# Reading a minibinder's interface with a PRC-barrel protein

The starting design is a 92-residue minibinder set against a PRC-barrel domain-containing protein from Methanosarcinales.

Target sequence: MAKVFAKNLSNKQVMATDGTELGVLNNIVMDGKTGELEDLIVKPDIGLDTSKYQKDGQYIIVPFESVSAIKDYIVVDKTMAKGLPFDRD

Starting design: QIDKRYQELFRKFLSKILKKYSKSSKIYIDLDGTLYIEDDNGEKIYISDVFKEDGIDEDLEFENSYVRGGKKYRIIIHMTPDGVDVEIEIEQ

Predicted complex (target, then binder):
């Protein structure tokens, strides 16, 4: 079980399960109709190839469901974090 | 621990805001201590500002629990005049 306050995630780094650093958490998105967490909005690291992620301006959109651990980093599953259908396979 | 009266007030408040200001259902949790939505022009509308405009002077609380992808999630939002606290629990 992970139990966290959102304010303690401010500026926390996001890393994929393969060790790739994605960037810094900017926001979390919730669906107001269902009350479910949908996305992490991540400011990508300068060196990250963002072509395989869904984008919102200069941010990438990472499904919240991809979160596997919250430790020193927010760890996301490499496959689930990618937003394009071809890359999820 | 969550007062059901406050949870109903929060749910009604959110429904009103989303219906009035946005075709999207997205609520952005700003990690610096507030909630906002985007209107049809992409401009931020801070929920605390609407909260003050409507004259709401009470704490609001929201709790939701759900299962997705084999994990259990619980979200608690506590909105006060001083700001917003969001607690997230994830259970494998």
């Amino acid at each position: 079980m992970a139990k966290v306050f959102a304010k303690n995630l401010s500026n926390k780094q996001v890393m994929a399960t393969d060790g790739t650093e994605l960037g810094v958490l900017n926001n979390i998105v919730m669906d107001g109709k269902t009350g479910e967490l949908e996305d992490l909005i991540v400011k990508p690291d300068i060196g990250l190839d963002t072509s395989k992620y869904q984008k919102d301006g200069q941010y990438i959109i990472v499904p919240f469901e991809s979160v596997s651990a919250i430790k020193d980093y927010i760890v996301v599953d490499k496959t689930m974090a990618k937003g394009l259908p071809f890359d999820r396979d | 621990q969550i007062d059901k009266r406050y949870q109903e007030l929060f749910r009604k408040f959110l429904s009103k805001i989303l219906k009035k200001y946005s075709k999207s259902s997205k609520i952005y949790i700003d990690l610096d201590g507030t909630l906002y939505i985007e209107d049809d022009n992409g401009e931020k509308i801070y929920i605390s500002d609407v909260f003050k405009e409507d004259g709401i002077d009470e704490d609001l609380e929201f709790e939701n629990s759900y299962v997705r992808g084999g994990k259990k999630y619980r979200i608690i939002i506590h909105m006060t005049p001083d700001g917003v606290d969001v607690e997230i629990e994830i259970e494998q």

Binder strand 1 pairs backbone to backbone with target Ile28 and Met30, and strand 6 with target Ala2, Val4 and Ala6. Strands 4 and 5 lie against target Gly35 to Glu38 and Phe64 to Val67. Every structure and binding verdict here comes from computation rather than experiment.

Each round alters the parent sequence, the best design so far. Residues belong to the binder unless marked as the target's.

## Strand 6 and the loop at position 31

Q: Is p.Gly69Asn/p.Ile88Lys/p.Glu91Lys predicted to bind less well than the parent sequence?

A: Yes, far less well. Asn69 gains a hydrogen bond to target Glu65, and Lys91 contacts target Met1. Lys88 keeps its backbone pairing but puts a charge against hydrophobic target Val4 and Leu37, a likely cost.

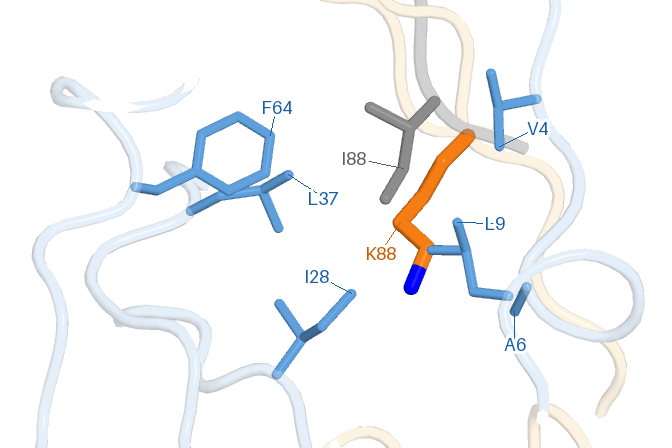
Close-up of p.Ile88Lys with target Val4, Leu37 and Phe64, showing the old side chain in gray, the new in orange and the target in blue. Here and below, any dashes link polar atoms that lie close in one sampled model; the text goes by what most predictions agree on, which may be fewer bonds.

Q: Which is predicted to bind more strongly, p.Leu31Val/p.Tyr36Asp/p.Ile75Asn or the parent sequence?

A: The parent sequence. The shorter Val31 no longer reaches target Ala6 or Asn26, and Asp36 makes no stable contact. Asn75 bonds to the target Gly35 backbone but sets a polar group beside target Leu37. Poorer hydrophobic packing may be responsible.

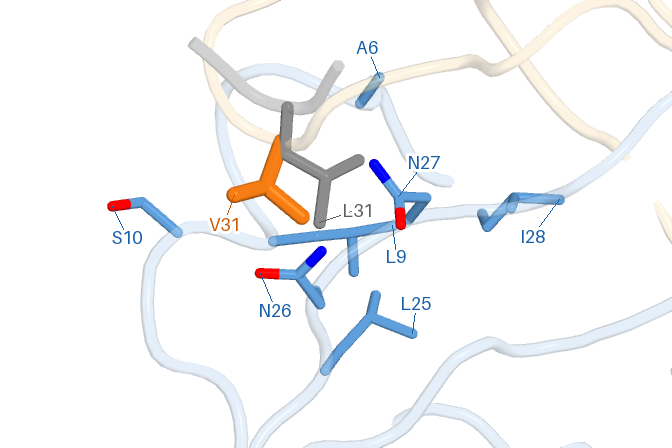
Close-up of p.Leu31Val with target Ala6, Leu9 and Asn26.

Q: Does p.Ser24Asp/p.Leu31Gln/p.Glu87Leu leave predicted binding intact?

A: Yes, and improves it. Gln31 trades hydrophobic contacts for hydrogen bonds to target Ser10 and Asn11, plausibly suiting that polar patch. Leu87 gives up a salt bridge to target Lys3 but adds target Val4 to its contacts. Position 24 stays off the interface. All three substitutions enter the parent sequence.

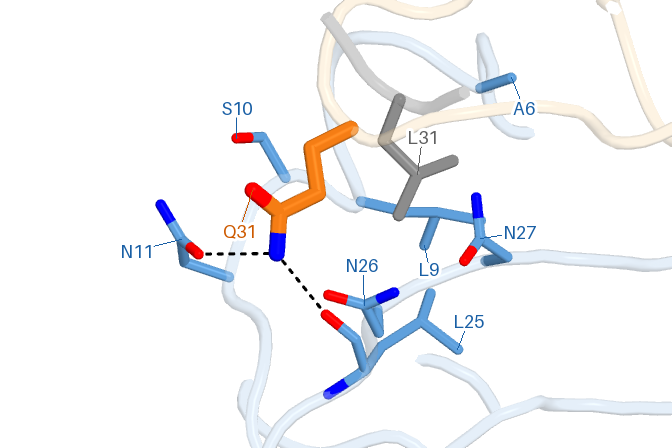
Close-up of p.Leu31Gln with target Ser10, Asn11 and Asn26.

## Strand 1 and its surroundings

Q: Does p.Ile29Val/p.Asn64Gln/p.Val86Leu compromise binding in the model?

A: No, it is about the same, and the parent sequence stays. Val29 and Leu86 keep their backbone pairing and side-chain contacts with target Ile28 and Ala6, respectively. Gln64 still bonds to target Thr34, though it loses target Gly35.

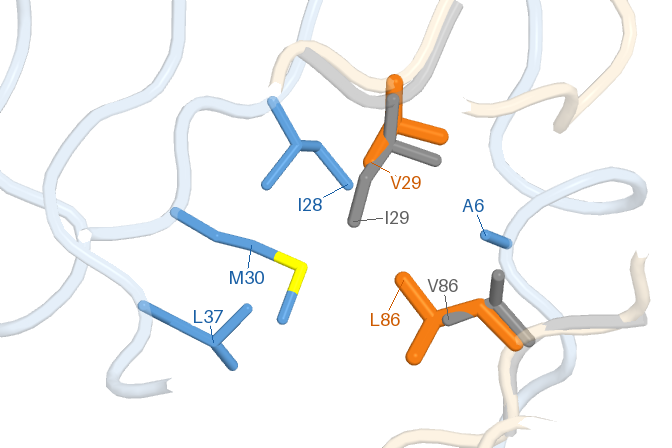
Close-up of p.Ile29Val/p.Val86Leu with target Ala6 and Ile28.

Q: What is the impact of p.Tyr28Ile/p.Asp40Lys/p.Tyr73Phe on predicted binding strength?

A: It increases. Ile28, whose branched shape suits a strand, now touches target Asn27 as well as Val29. Phe73 sheds a hydroxyl, keeps target Phe64 and adds target Glu65. Position 40 makes no lasting contact. Closer packing may explain the gain, and all three substitutions carry forward.

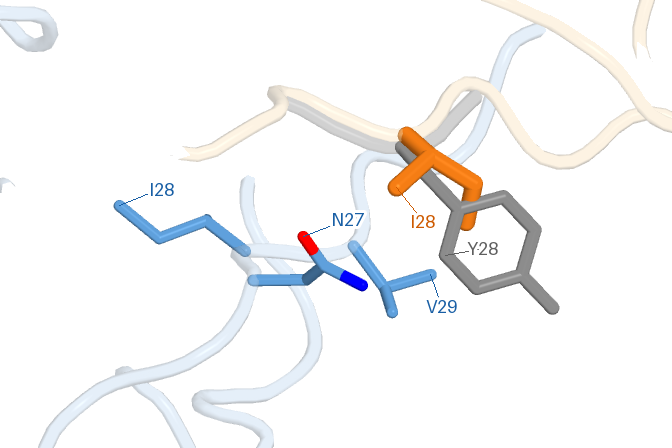
Close-up of p.Tyr28Ile with target Asn27 and Val29.

Q: In a phrase, what is the predicted effect of p.Lys26Arg/p.Ile29Pro/p.Ile75Leu on binding?

A: Strongly negative. Proline has no backbone NH, and Pro29 loses the pairing with target Ile28, probably disrupting the strand edge. Arg26 also drops lysine's salt bridge to target Glu38, while Leu75 keeps target Leu37 but loses target Glu36.

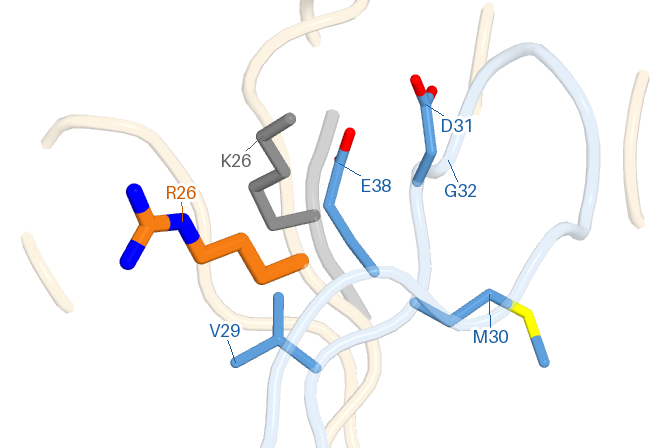
Close-up of p.Lys26Arg with target Val29 and Glu38.

Q: Is p.Leu14Asp/p.Ile29Leu/p.Arg68Lys expected to bind less well than the parent sequence?

A: Yes, much less well. The substituted sites hardly explain it: Leu29 keeps its pairing and adds target Ala6, and Lys68 retains the salt bridge to target Glu36. Asp14, which only grazes the target, may unsettle helix 1 by replacing a hydrophobic residue. Ile27 and Ile77 both lose side-chain contact with target Met30.

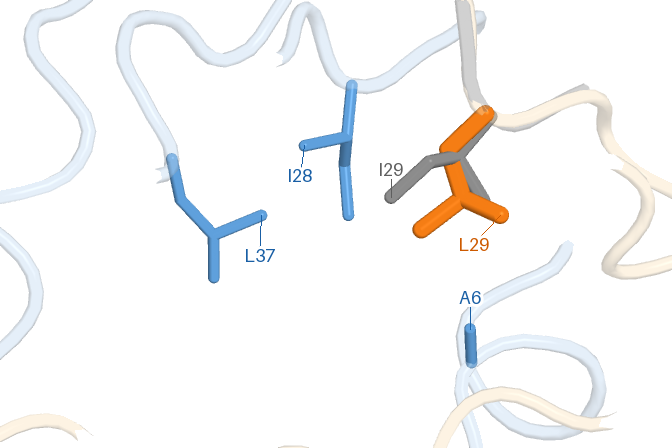
Close-up of p.Ile29Leu with target Ala6 and Ile28.

## Aromatic and hydrophobic contacts across the strands

Q: Rank p.Tyr66Asn/p.Phe73Leu/p.Glu91Gln against the parent sequence: which has stronger predicted binding?

A: The parent sequence, by a wide margin. Asn66 bonds to target Glu36 but loses tyrosine's bond to the target Leu37 backbone. Leu73 keeps target Phe64 but loses target Glu65, and Gln91 still touches target Met1. Removing two aromatic rings probably leaves this surface poorly covered.

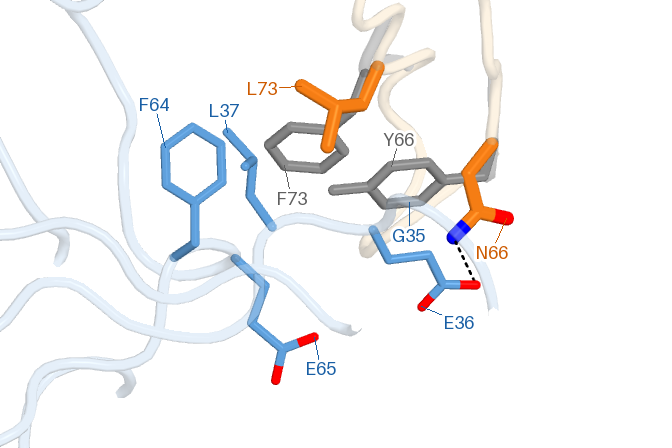
Close-up of p.Tyr66Asn/p.Phe73Leu with target Glu36, Leu37, Phe64 and Glu65.

Q: Does p.Phe62Gln/p.Leu87Phe/p.Glu91Asp leave modelled binding intact?

A: Yes, essentially untouched, so the parent sequence stays. Position 62 has no persistent contact before or after. Phe87 covers target Lys3, Val4 and Phe5 as leucine does, and Asp91 still meets target Met1.

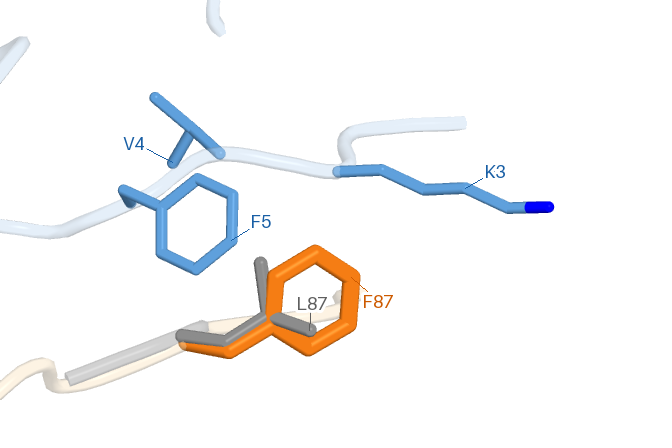
Close-up of p.Leu87Phe with target Lys3, Val4 and Phe5.

Q: Is p.Lys26Tyr/p.Phe73Leu/p.Ile75Met predicted to compromise binding?

A: Yes, it is. Tyr26 reaches target Asp31 but cannot keep the salt bridge to target Glu38, and Leu73 again loses target Glu65. Met75 exchanges target Glu36 for Met30. The missing charge or ring may outweigh the new contacts.

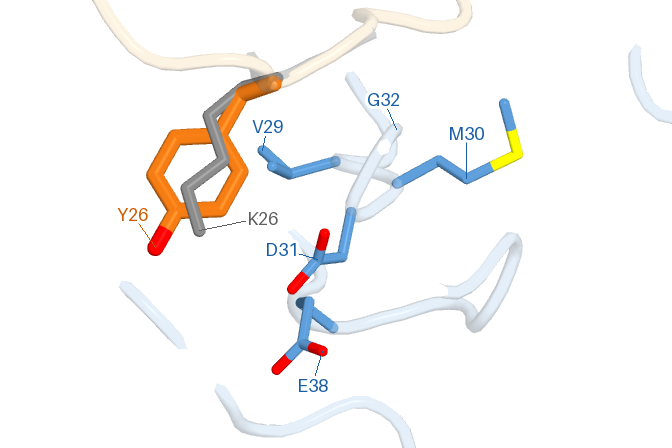
Close-up of p.Lys26Tyr with target Val29, Asp31 and Glu38.

Q: How does p.Ser25Phe/p.Tyr66Asn/p.Ile88Ser affect computed binding strength?

A: It falls sharply. The variant cannot be placed reliably on the target, so its contacts are unknown. In the parent sequence, Ser25 sits against target Gly32 and Lys33, Tyr66 against target Glu36, and Ile88 against target Leu37 and Phe64. Crowding at the first site and lost packing at the others are plausible causes.

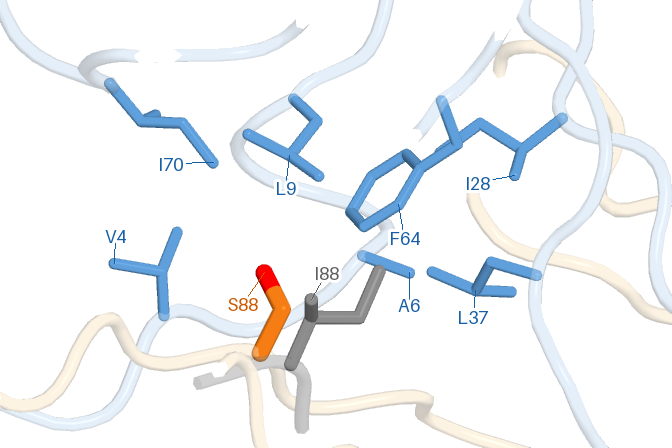
Close-up of p.Ile88Ser with target Val4, Leu37 and Phe64.

## Strand edges and adjoining loops

Q: Briefly, what is the expected effect of p.Leu18Phe/p.Ser25Thr/p.Ile27Thr on binding?

A: Very negative. Phe18 still touches target Gly32, but Thr25 loses serine's backbone bond to it and the contact with target Lys33. Thr27 keeps its pairing with target Met30 and loses target Gly32. Branching at 25 and polarity at 27 may fit this turn poorly.

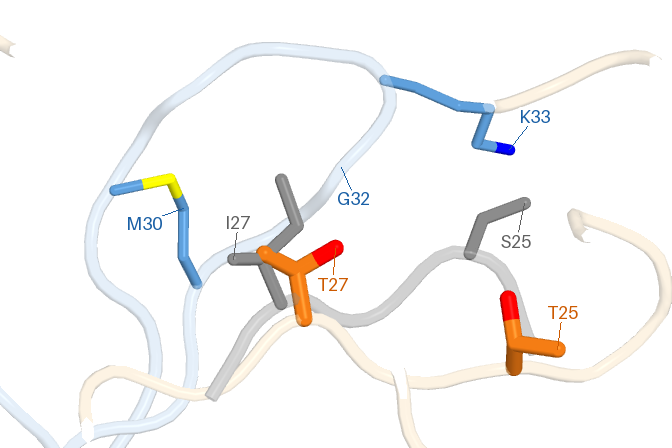
Close-up of p.Ile27Thr/p.Ser25Thr with target Met30, Gly32 and Lys33.

Q: Is p.Val86Met/p.Leu87Phe/p.Ile90Val predicted to bind less well than the parent sequence?

A: Yes, less well. Val90 stays paired with target Ala2 but falls short of target Phe64 and Val67, a likely cost. Met86 keeps target Ala6, while Phe87, tolerated earlier, here loses target Val4. Nearby, Asp85 loses its salt bridge to target Lys7.

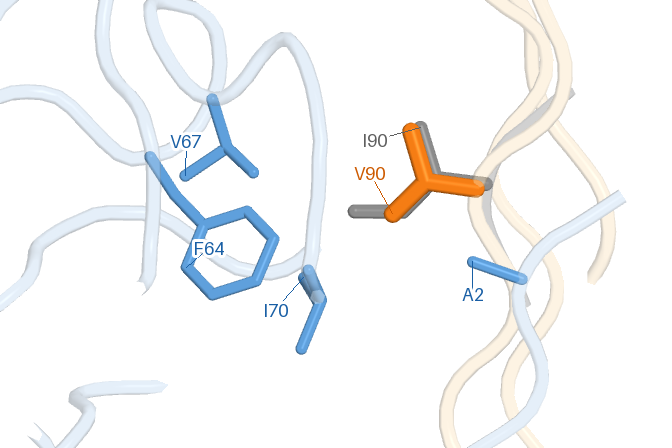
Close-up of p.Ile90Val with target Ala2, Phe64 and Val67.

Q: Which binds more strongly in the model, p.Lys26Arg/p.Asp30Glu/p.Asn64Leu or the parent sequence?

A: The parent sequence, by far. Arg26 forms its salt bridge with target Asp39 instead of Glu38. Leu64 replaces hydrogen bonds to target Thr34 and Gly35 with simple contact at the glycine. Glu30 only brushes target Asn27, but its neighbor Gln31 loses its bonds to target Ser10 and Asn26. These polar losses may add up.

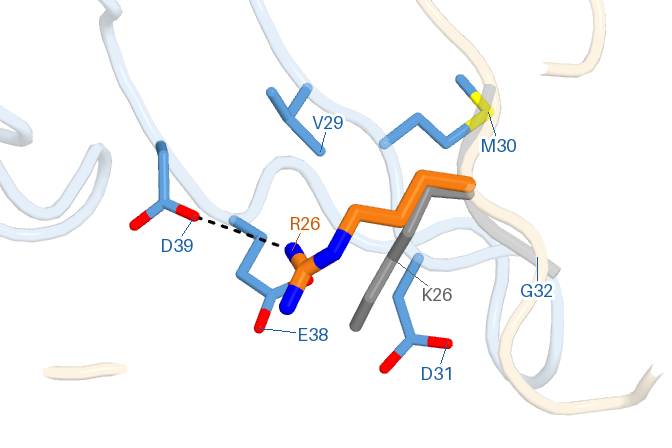
Close-up of p.Lys26Arg with target Glu38 and Asp39.

Q: Is binding predicted to stay intact with p.Ile27Val/p.Asn64Val/p.Phe73Tyr?

A: Yes, about unchanged, and the parent sequence stays. Val27 holds target Met30 without reaching target Gly32, and Tyr73 keeps a ring on target Phe64 without touching target Glu65. Val64 rests on target Gly35, forgoing asparagine's hydrogen bonds. These lost contacts therefore seem insufficient to explain earlier declines.

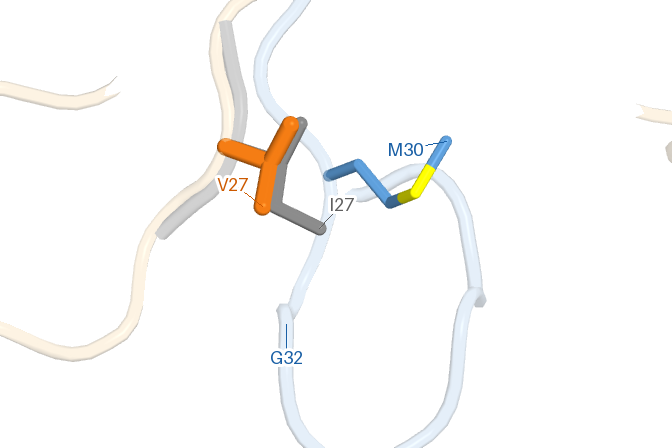
Close-up of p.Ile27Val with target Met30 and Gly32.

Q: Does p.Leu18Phe/p.Ile28Val/p.Gln31Asn compromise predicted binding?

A: Yes, it weakens it. Asn31 keeps the backbone bond to target Ser10 but loses the bond to target Asn26, and Val28 loses target Val29. Phe18 still meets target Gly32. The two shortened side chains probably lack reach.

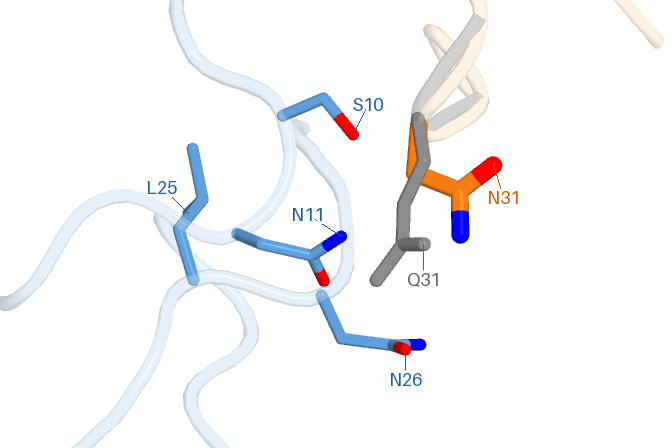
Close-up of p.Gln31Asn with target Ser10 and Asn26.

## The whole interface

The best design comes from round 5 and carries p.Ser24Asp/p.Tyr28Ile/p.Leu31Gln/p.Asp40Lys/p.Tyr73Phe/p.Glu87Leu. It is predicted to bind better than the start, with a confidently modelled interface.

Final design: QIDKRYQELFRKFLSKILKKYSKDSKIIIDQDGTLYIEDKNGEKIYISDVFKEDGIDEDLEFENSYVRGGKKFRIIIHMTPDGVDVLIEIEQ

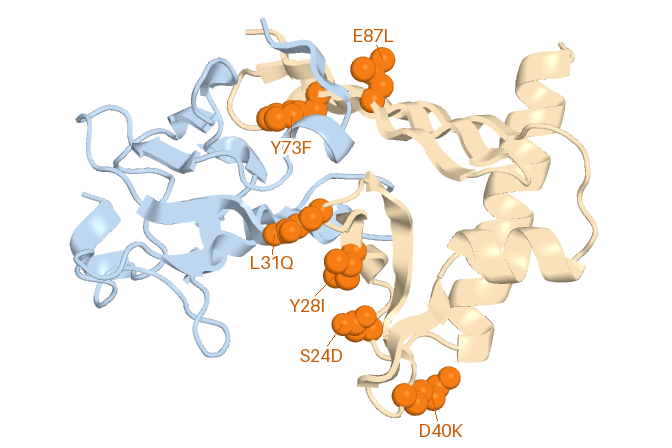
The whole final complex, with the target in pale blue, the binder in pale orange and side chains that differ from the start as orange spheres.

Because substitutions always come in groups, preferences at single positions are inferences. The predictions favor two intact strand pairings, through binder positions 27 and 29 and through 86, 88 and 90, all with hydrophobic side chains. Isoleucine suits 88 and 90, against target Leu37, Phe64 and Val67, and also 28 and 75. Position 87 takes leucine or phenylalanine.

They also favor aromatic rings at 66 and 73, a small serine at 25, lysine at 26 for target Glu38, and glutamine at 31 for target Ser10 and Asn26. Positions 62 and 64 appear more forgiving.

The predictions argue against proline at 29, charged or polar residues at 14, 27, 75 and 88, larger side chains at 25 and 26, and shorter ones at 31 and 90.